# A nanobody against hemagglutinin

The target was hemagglutinin from Mixta tenebrionis: MMTVSVIETKRQQRLDELAEVFDKNKPTQTLTIEGETLKQEPESNRYGTTKIFDSTQLTDKQIFDYAQELAGSKKLTEVNPGIYKAKLKDSTIITLRNRSSSNKNVRWTIDIDHSKRLAKVANKYGFHVEIKLK

The starting binder, a nanobody numbered sequentially along its chain: QVQLVESGGGSVQAGGSLRLSCAASGSIGEVLSMGWYRQAPGKQRELVAAIIIDGTTNYADFVKGRFTISRDNAKNTVYLQMNSLKPEDTAVYYCKAYVDDPLGLGPLKYYWGQGTQVTVSS

Modelled complex:
């Protein structure tokens, strides 16, 4: 009971931070993951729904742990090699994947689909946002 | 492998109404959300309204209560009731659907319909 409440509080805190990153009007240009502040790369803003960060200071485990925090109490499960998914009770879907365009040096992509919090602040094209970690 | 078939577009006088429909068919997993976007000449495609499988809706600010999105989950069909139409609503309206992978083994995929023209005369 206490553990579930702490997990959900963390999840909401991570979503609040992302709401500032994806805010269509005044997006912040940094994101802190596992205590490391990441700078946004210039190619992030095609429609404002994809943000790219330099993650060379993070391990793959730290990136996974961050994605797990976004998924809350729903375990990220590997559904195919290098693709992890969690479907949350509020219809949010978190996908963590190490597949991306071969033309970019991206380690992991986090897809966040149908987050009600992010849908209200993000670019009008977005029930879908992406965080790409180089 | 998934097809979106739009209907209901056409011409109408300002103040009039139209009802758009879009049905998803094919080899599909769960249709998790559906929505309507529009594109006027020389402008970017923009969200009009969307609805998630749990019934939660999201409307663009310009809608201002004039349009209502609804879905029939059994038919994988989304509707857009458009009332109090204005000449500024003239555009091609596109259906979009987000569909889970049929086997659950990949990321979500999205599909676009081919569009239906809505023309509102003064």
């Amino acid at each position: 009971m206490m553990t579930v409440s702490v997990i959900e509080t963390k999840r909401q805190q991570r979503l609040d931070e992302l709401a500032e990153v994806f805010d269509k009007n005044k997006p912040t240009q940094t994101l802190t993951i596992e205590g490391e502040t990441l700078k946004q790369e210039p190619e992030s803003n095609r429609y404002g729904t994809t943000k790219i960060f330099d993650s060379t200071q993070l391990t793959d485990k730290q990136i996974f742990d961050y994605a797990q925090e976004l998924a809350g109490s729903k375990k990220l499960t590997e559904v195919n090699p290098g693709i992890y998914k969690a479907k949350l009770k509020d219809s949010t879907i978190i996908t963590l994947r190490n597949r991306s365009s071969s033309n970019k040096n991206v380690r992991w992509t986090i897809d966040i689909d149908h987050s009600k919090r992010l849908a209200k602040v993000a670019n009008k094209y977005g029930f879908h946002v992406e965080i790409k970690l180089k | 492998q998934v097809q979106l078939v739009e209907s209901g577009g056409g011409s109408v006088q300002a103040g009039g109404s139209l009802r758009l429909s879009c049905a998803a068919s094919g080899s599909i997993g769960e249709v998790l959300s559906m929505g309507w976007y529009r594109q006027a000449p020389g402008k970017q495609r923009e969200l009009v309204a969307a609805i998630i499988i749990d019934g939660t809706t999201n409307y663009a600010d310009f809608v201002k209560g004039r349009f209502t999105i609804s879905r029939d989950n059994a038919k994988n069909t989304v509707y857009l009731q458009m009332n109090s139409l204005k000449p500024e609503d003239t555009a091609v309206y596109y259906c979009k659907a987000y569909v889970d992978d049929p086997l659950g083994l990949g990321p979500l995929k999205y599909y676009w319909g081919q569009g239906t023209q809505v023309t509102v005369s003064s």

All structures, and all judgments of whether a change helped or hurt binding, were computed rather than measured.

## The binder's loops facing the target's lysines and H114

The first candidate changed D to Y at position 54, D to F at position 100 and L to D at position 108. It was predicted to bind far more weakly than the starting design, and could not be placed reliably on the target. The binder's D54 had formed a salt bridge with target K116, D100 had paired with target K85 and K87, and L108 had rested against target I93 and D113. Removing acids from beside lysines while adding one near an aspartate probably spoiled the charge match.

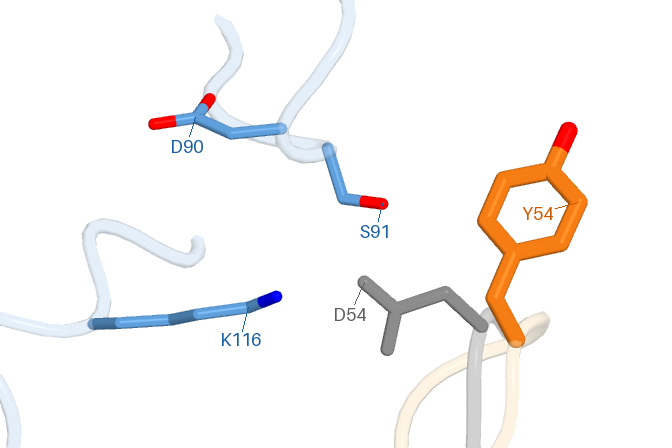
D to Y at position 54 near target S91 and K116, laid onto the earlier pose, with the old side chain gray, the new one orange and target residues blue. The close-ups each come from a single predicted structure, whose polar contacts are dashed; the discussion ignores those that don't recur across predictions.

With S to F at position 33, in CDR1, predicted engagement was severely impaired. The binder's serine had lain against target H114 and hydrogen-bonded to it. No dependable complex emerged with phenylalanine, which lacks the hydroxyl and may have been too bulky.

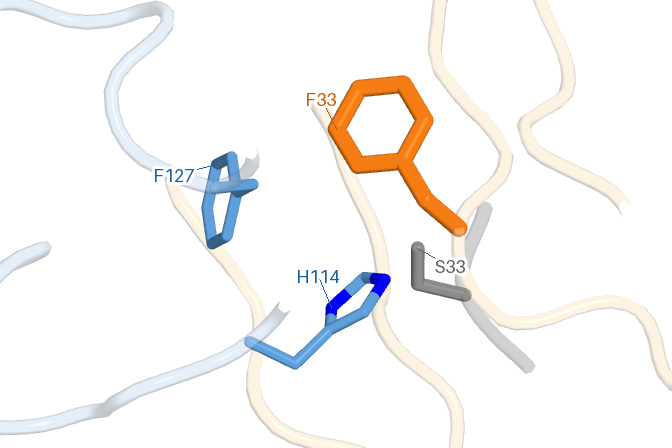
S to F at position 33, near target H114 and F127.

Upon changing D to P at position 54 and G to S at position 104, the complex was expected to form far less readily, and its geometry was uncertain. Proline could replace neither the binder aspartate's salt bridge to target K116 nor its hydrogen bond to target S91. The glycine had only grazed target V79 and K85, but its flexibility may have mattered too.

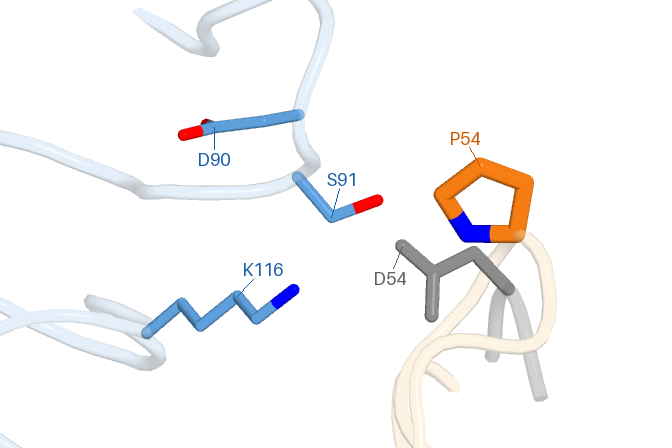
D to P at position 54, near target S91 and K116.

The next candidate, I to T at position 52 with D to Y at position 100, fared far worse in the predictions than the starting design. It found no convincing placement. Threonine offered less nonpolar surface where the binder's isoleucine had met target H114, and tyrosine lacked the charge that had paired with target K85 and K87. Either loss could have been responsible.

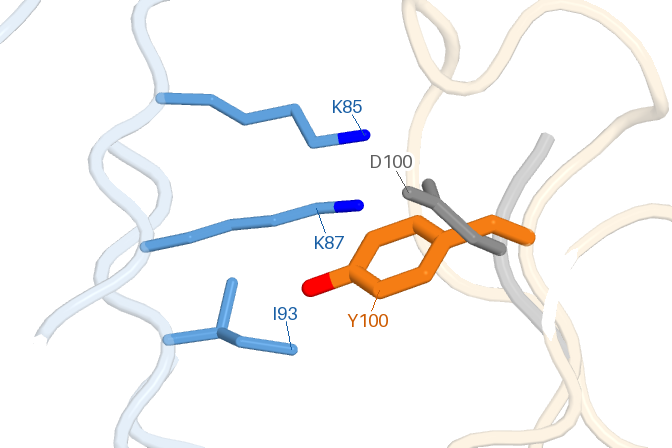
D to Y at position 100, laid onto the earlier pose, near target K85 and K87.

The binder with S to T at position 33 was expected to bind far less avidly than the starting design, and its position was unresolved. Threonine kept a hydroxyl that might have reached target H114, but added a methyl branch. Together with the phenylalanine result, this suggested very little spare room.

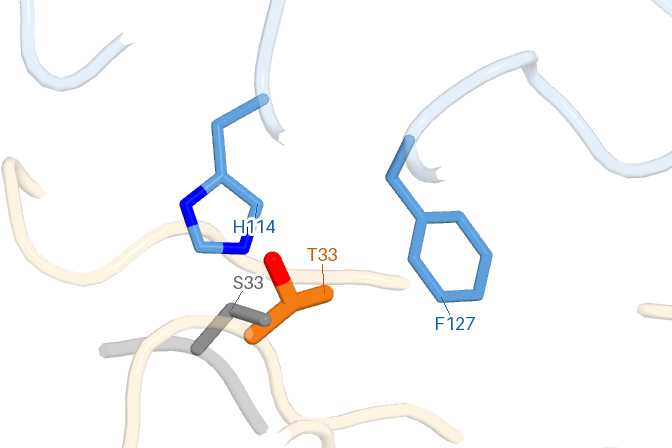
S to T at position 33, near target H114 and F127.

Another candidate combined I to F at position 52, N to I at position 58 and L to F at position 105, and was predicted to bind more weakly than the starting design. The binder's F52 reached beyond target H114 to K116 and F127, but I58 gave up asparagine's contact with F127 and merely brushed target A119. F105 leaned on target V79 without the earlier backbone hydrogen bond to target N80. Binder D54 also lost its bond to target S91, so added nonpolar contact apparently did not repay the losses.

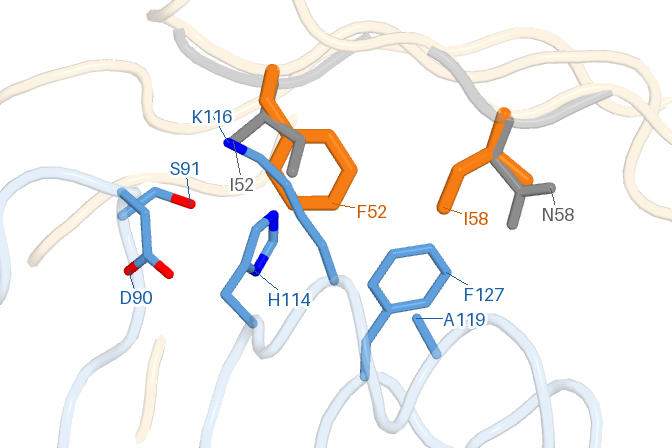
I to F at position 52 and N to I at position 58, with the old binder laid onto the new pose, near target H114, K116, A119 and F127.

## CDR3 beside target D113

When the binder took on Y to E at position 98, its predicted engagement was enhanced, and it became the best design so far. The tyrosine had rested against target H128, whereas glutamate hydrogen-bonded to target H114. That bond plausibly helped offset repulsion from the nearby target D113. Elsewhere, binder Y37 gained a hydrogen bond to the backbone of target Y125, binder D61 a salt bridge with target K24, and binder P107 a contact with target I83.

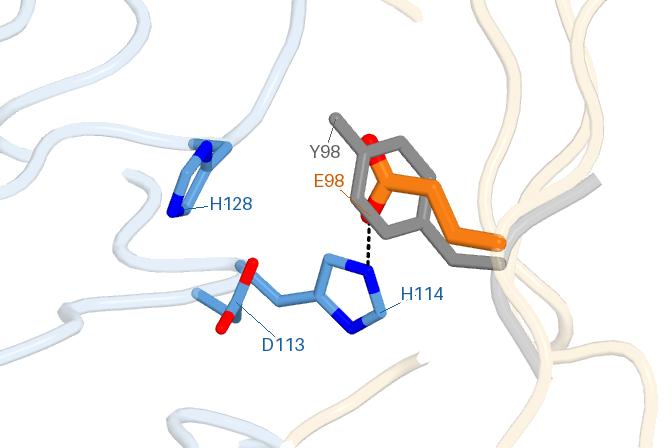
Y to E at position 98, near target D113, H114 and H128.

With E98 carried forward, changing L to R at position 108 made the modelled complex form far less readily, leaving no trustworthy arrangement. Arginine might have seemed a natural partner for target D113. However, the binder's leucine had also covered target I93, and a long, charged side chain probably suited that nonpolar surface poorly.

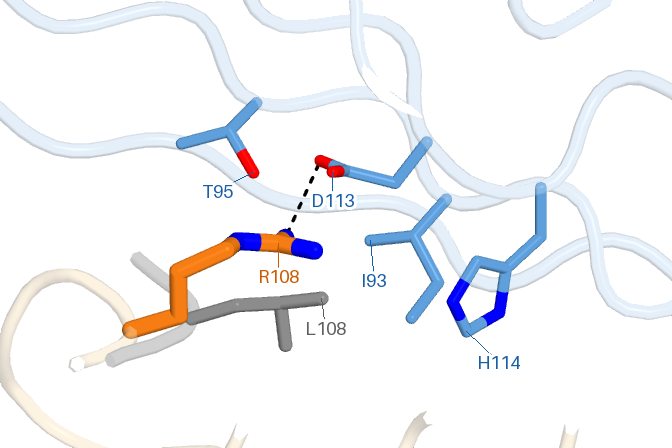
L to R at position 108, near target I93 and D113.

## CDR2 along target K116 and F127

Tried alone, I to F at position 52 came out far worse in predicted binding than the best design so far. The binder's isoleucine had fitted against target H114 and F127, while the ring yielded no reliable placement. Its shape may have been awkward here, although it had been accommodated in the earlier, also weaker, combination.

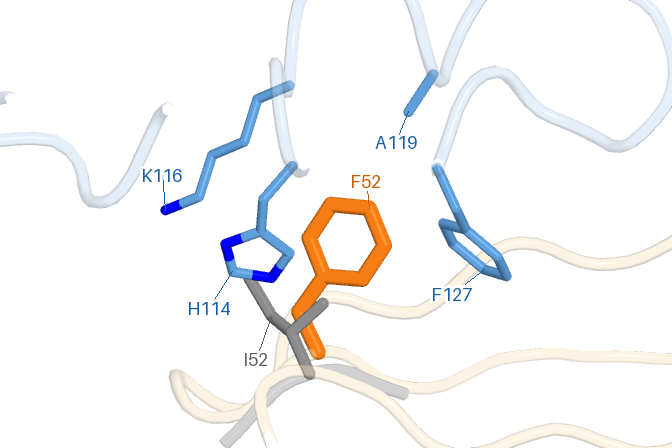
I to F at position 52, near target H114 and F127.

A binder with A to F at position 50, I to L at position 52 and G to Q at position 104 was expected to bind far less avidly than the best design so far. Its F50 still touched target F127, but L52 kept only target H114, and Q104 just skimmed target K85. Binder Y37 lost its hold on target Y125, and binder D61 its bridge to target K24. The larger residue at 50 may have shifted the binder, though its effect was not isolated.

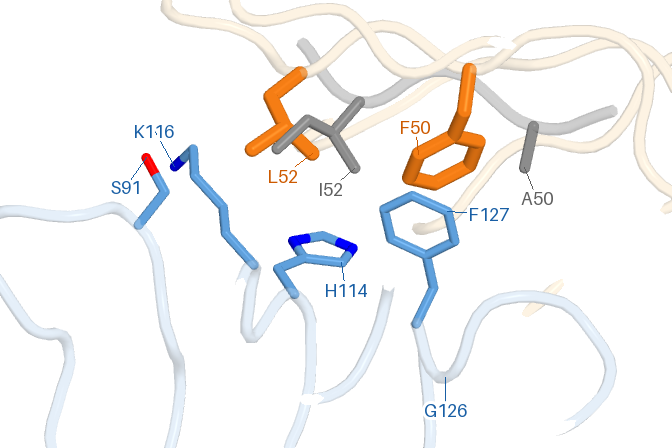
I to L at position 52 and A to F at position 50, near target H114 and F127.

The candidate with T to Q at position 56 was predicted to bind far more weakly than the best design so far. The binder's threonine had hydrogen-bonded to target K116 and lain against it and F127. The longer glutamine bonded to the backbone of target D90 instead. The salt bridges from binder D54 to target K116 and from binder D61 to target K24 also disappeared, suggesting a poor exchange.

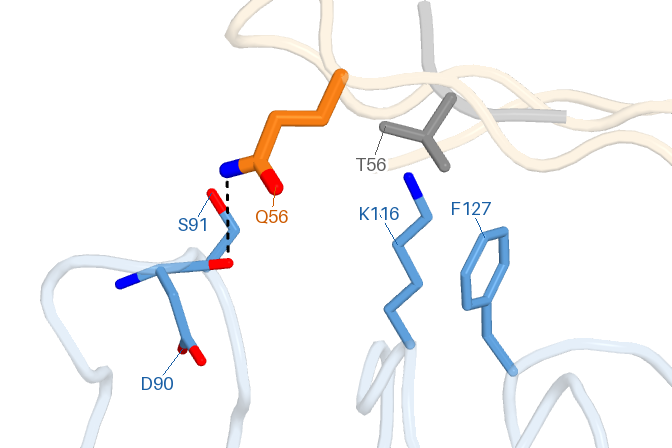
T to Q at position 56, near target D90, K116 and F127.

With I to L at position 52, T to V at position 56 and E to D at position 98, predicted engagement improved, and all three changes entered the best design so far. The binder's L52 retained target H114 and F127. V56 stayed against target K116 but lost the hydrogen bond and the contact with F127, while D98 still bonded to H114 near target D113. These contacts did not explain the gain.

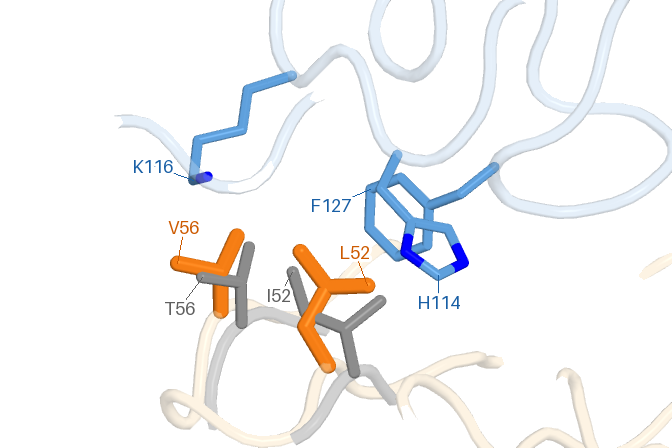
I to L at position 52 and T to V at position 56, near target H114, K116 and F127.

## CDR3 and CDR2 around target I93 and H114

Upon changing L to N at position 108, the complex was expected to form far less readily, and no credible structure resulted. Asparagine was close in size to the binder leucine that had lain on target I93 and D113, but polar. As with arginine, the likely cost was lost hydrophobic contact.

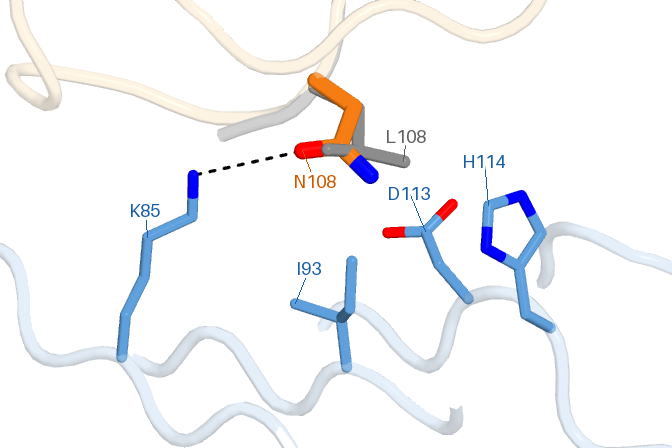
L to N at position 108, near target I93 and D113.

Returning D to Y at position 98 was computed to be far worse than the best design so far, with the binder's placement left in doubt. It removed the carboxylate that had bonded to target H114. The starting design had accommodated tyrosine, so its fit probably depended on the residues at binder positions 52 and 56.

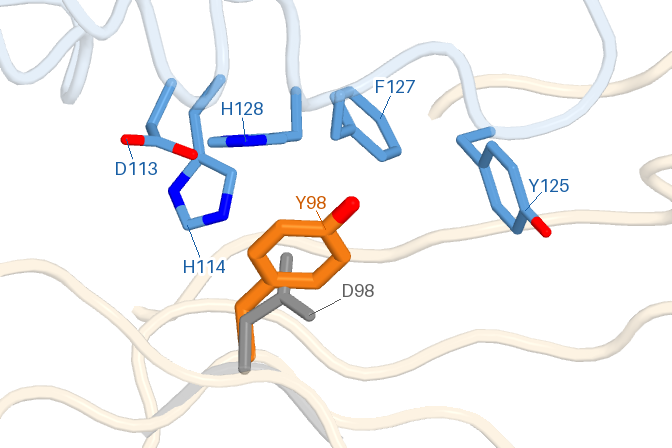
D to Y at position 98, near target D113, H114 and H128.

The binder with D to Q at position 98, G to Y at position 104 and L to S at position 108 was expected to bind far less avidly than the best design so far. It had no well-defined fit. It lost the acid facing target H114, added bulk near target V79 and K85, and left only a small polar group for target I93. Their separate costs could not be told apart.

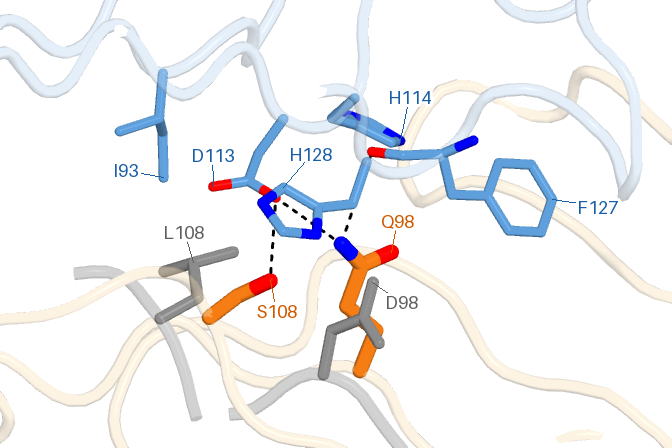
D to Q at position 98 and L to S at position 108, near target I93, D113 and H114.

A candidate reverting L to I at position 52 and V to T at position 56 was predicted to bind more strongly, and became the best design so far. The binder's I52 met target H114 and F127 as leucine had, while T56 restored the hydrogen bond to target K116. Binder S33 regained its bond to H114, and binder Q44 reached target K124. The recovered hydrogen bonds plausibly helped, but neither change was tested alone.

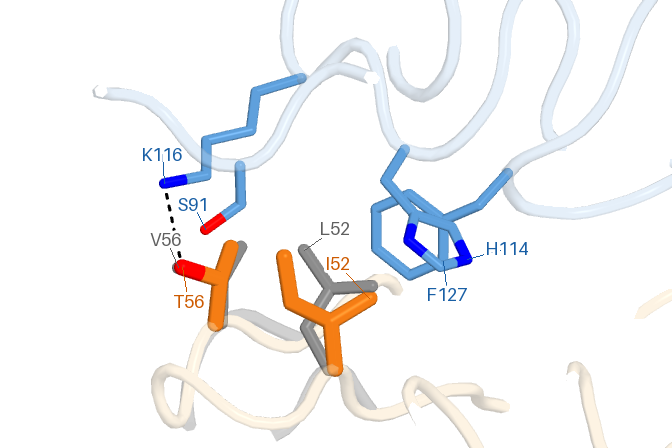
L to I at position 52 and V to T at position 56, near target H114, K116 and F127.

With L to I at position 105 and L to T at position 108, predicted engagement was severely impaired and the complex could not be modelled with confidence. The binder's L105 had touched target V79 and bonded through its backbone to target N80, while L108 had covered target I93. Both replacements branch close to the backbone, which may have strained the loop, and threonine is also more polar.

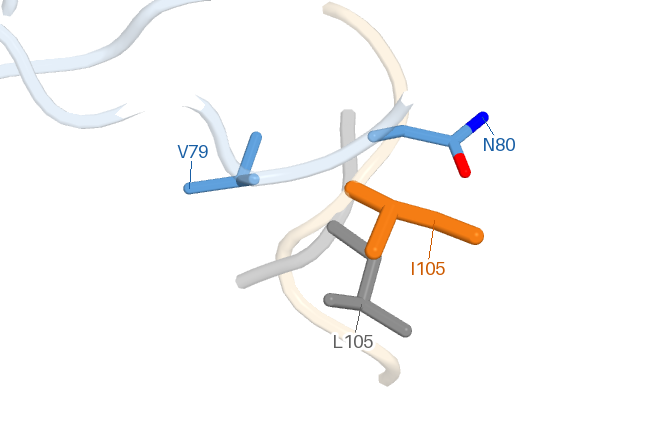
L to I at position 105, near target V79 and N80.

## The interface as a whole

The best design overall, predicted to bind far better than the start, differed from it only by Y to D at position 98: QVQLVESGGGSVQAGGSLRLSCAASGSIGEVLSMGWYRQAPGKQRELVAAIIIDGTTNYADFVKGRFTISRDNAKNTVYLQMNSLKPEDTAVYYCKADVDDPLGLGPLKYYWGQGTQVTVSS

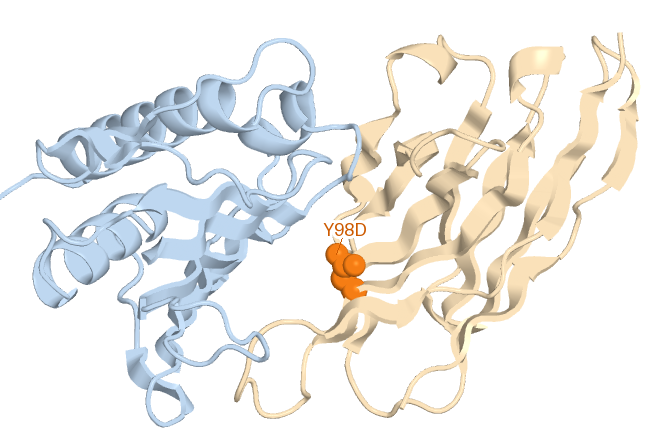
The final complex, with the target pale blue, the binder pale orange and the changed side chain at position 98 as orange spheres.

The predictions favored an acid at binder position 98, preferably aspartate, bonding to target H114 despite the nearby D113. Around that histidine and target F127, they favored serine at binder position 33 and isoleucine at 52. Target K116 was best served by binder D54 and T56, and target K85 and K87 by binder D100, although those aspartates were only replaced alongside other changes. Target I93 called for hydrophobic cover from binder L108. Framework residues Y37, Q44, L47 and D61 extended the modelled interface to target K124, Y125 and K24, but were never varied.

The predictions argued against enlarging binder position 33, placing an aromatic ring at 52, lengthening 56, removing the acids that faced the target's lysines, or putting a polar or charged side chain at 108.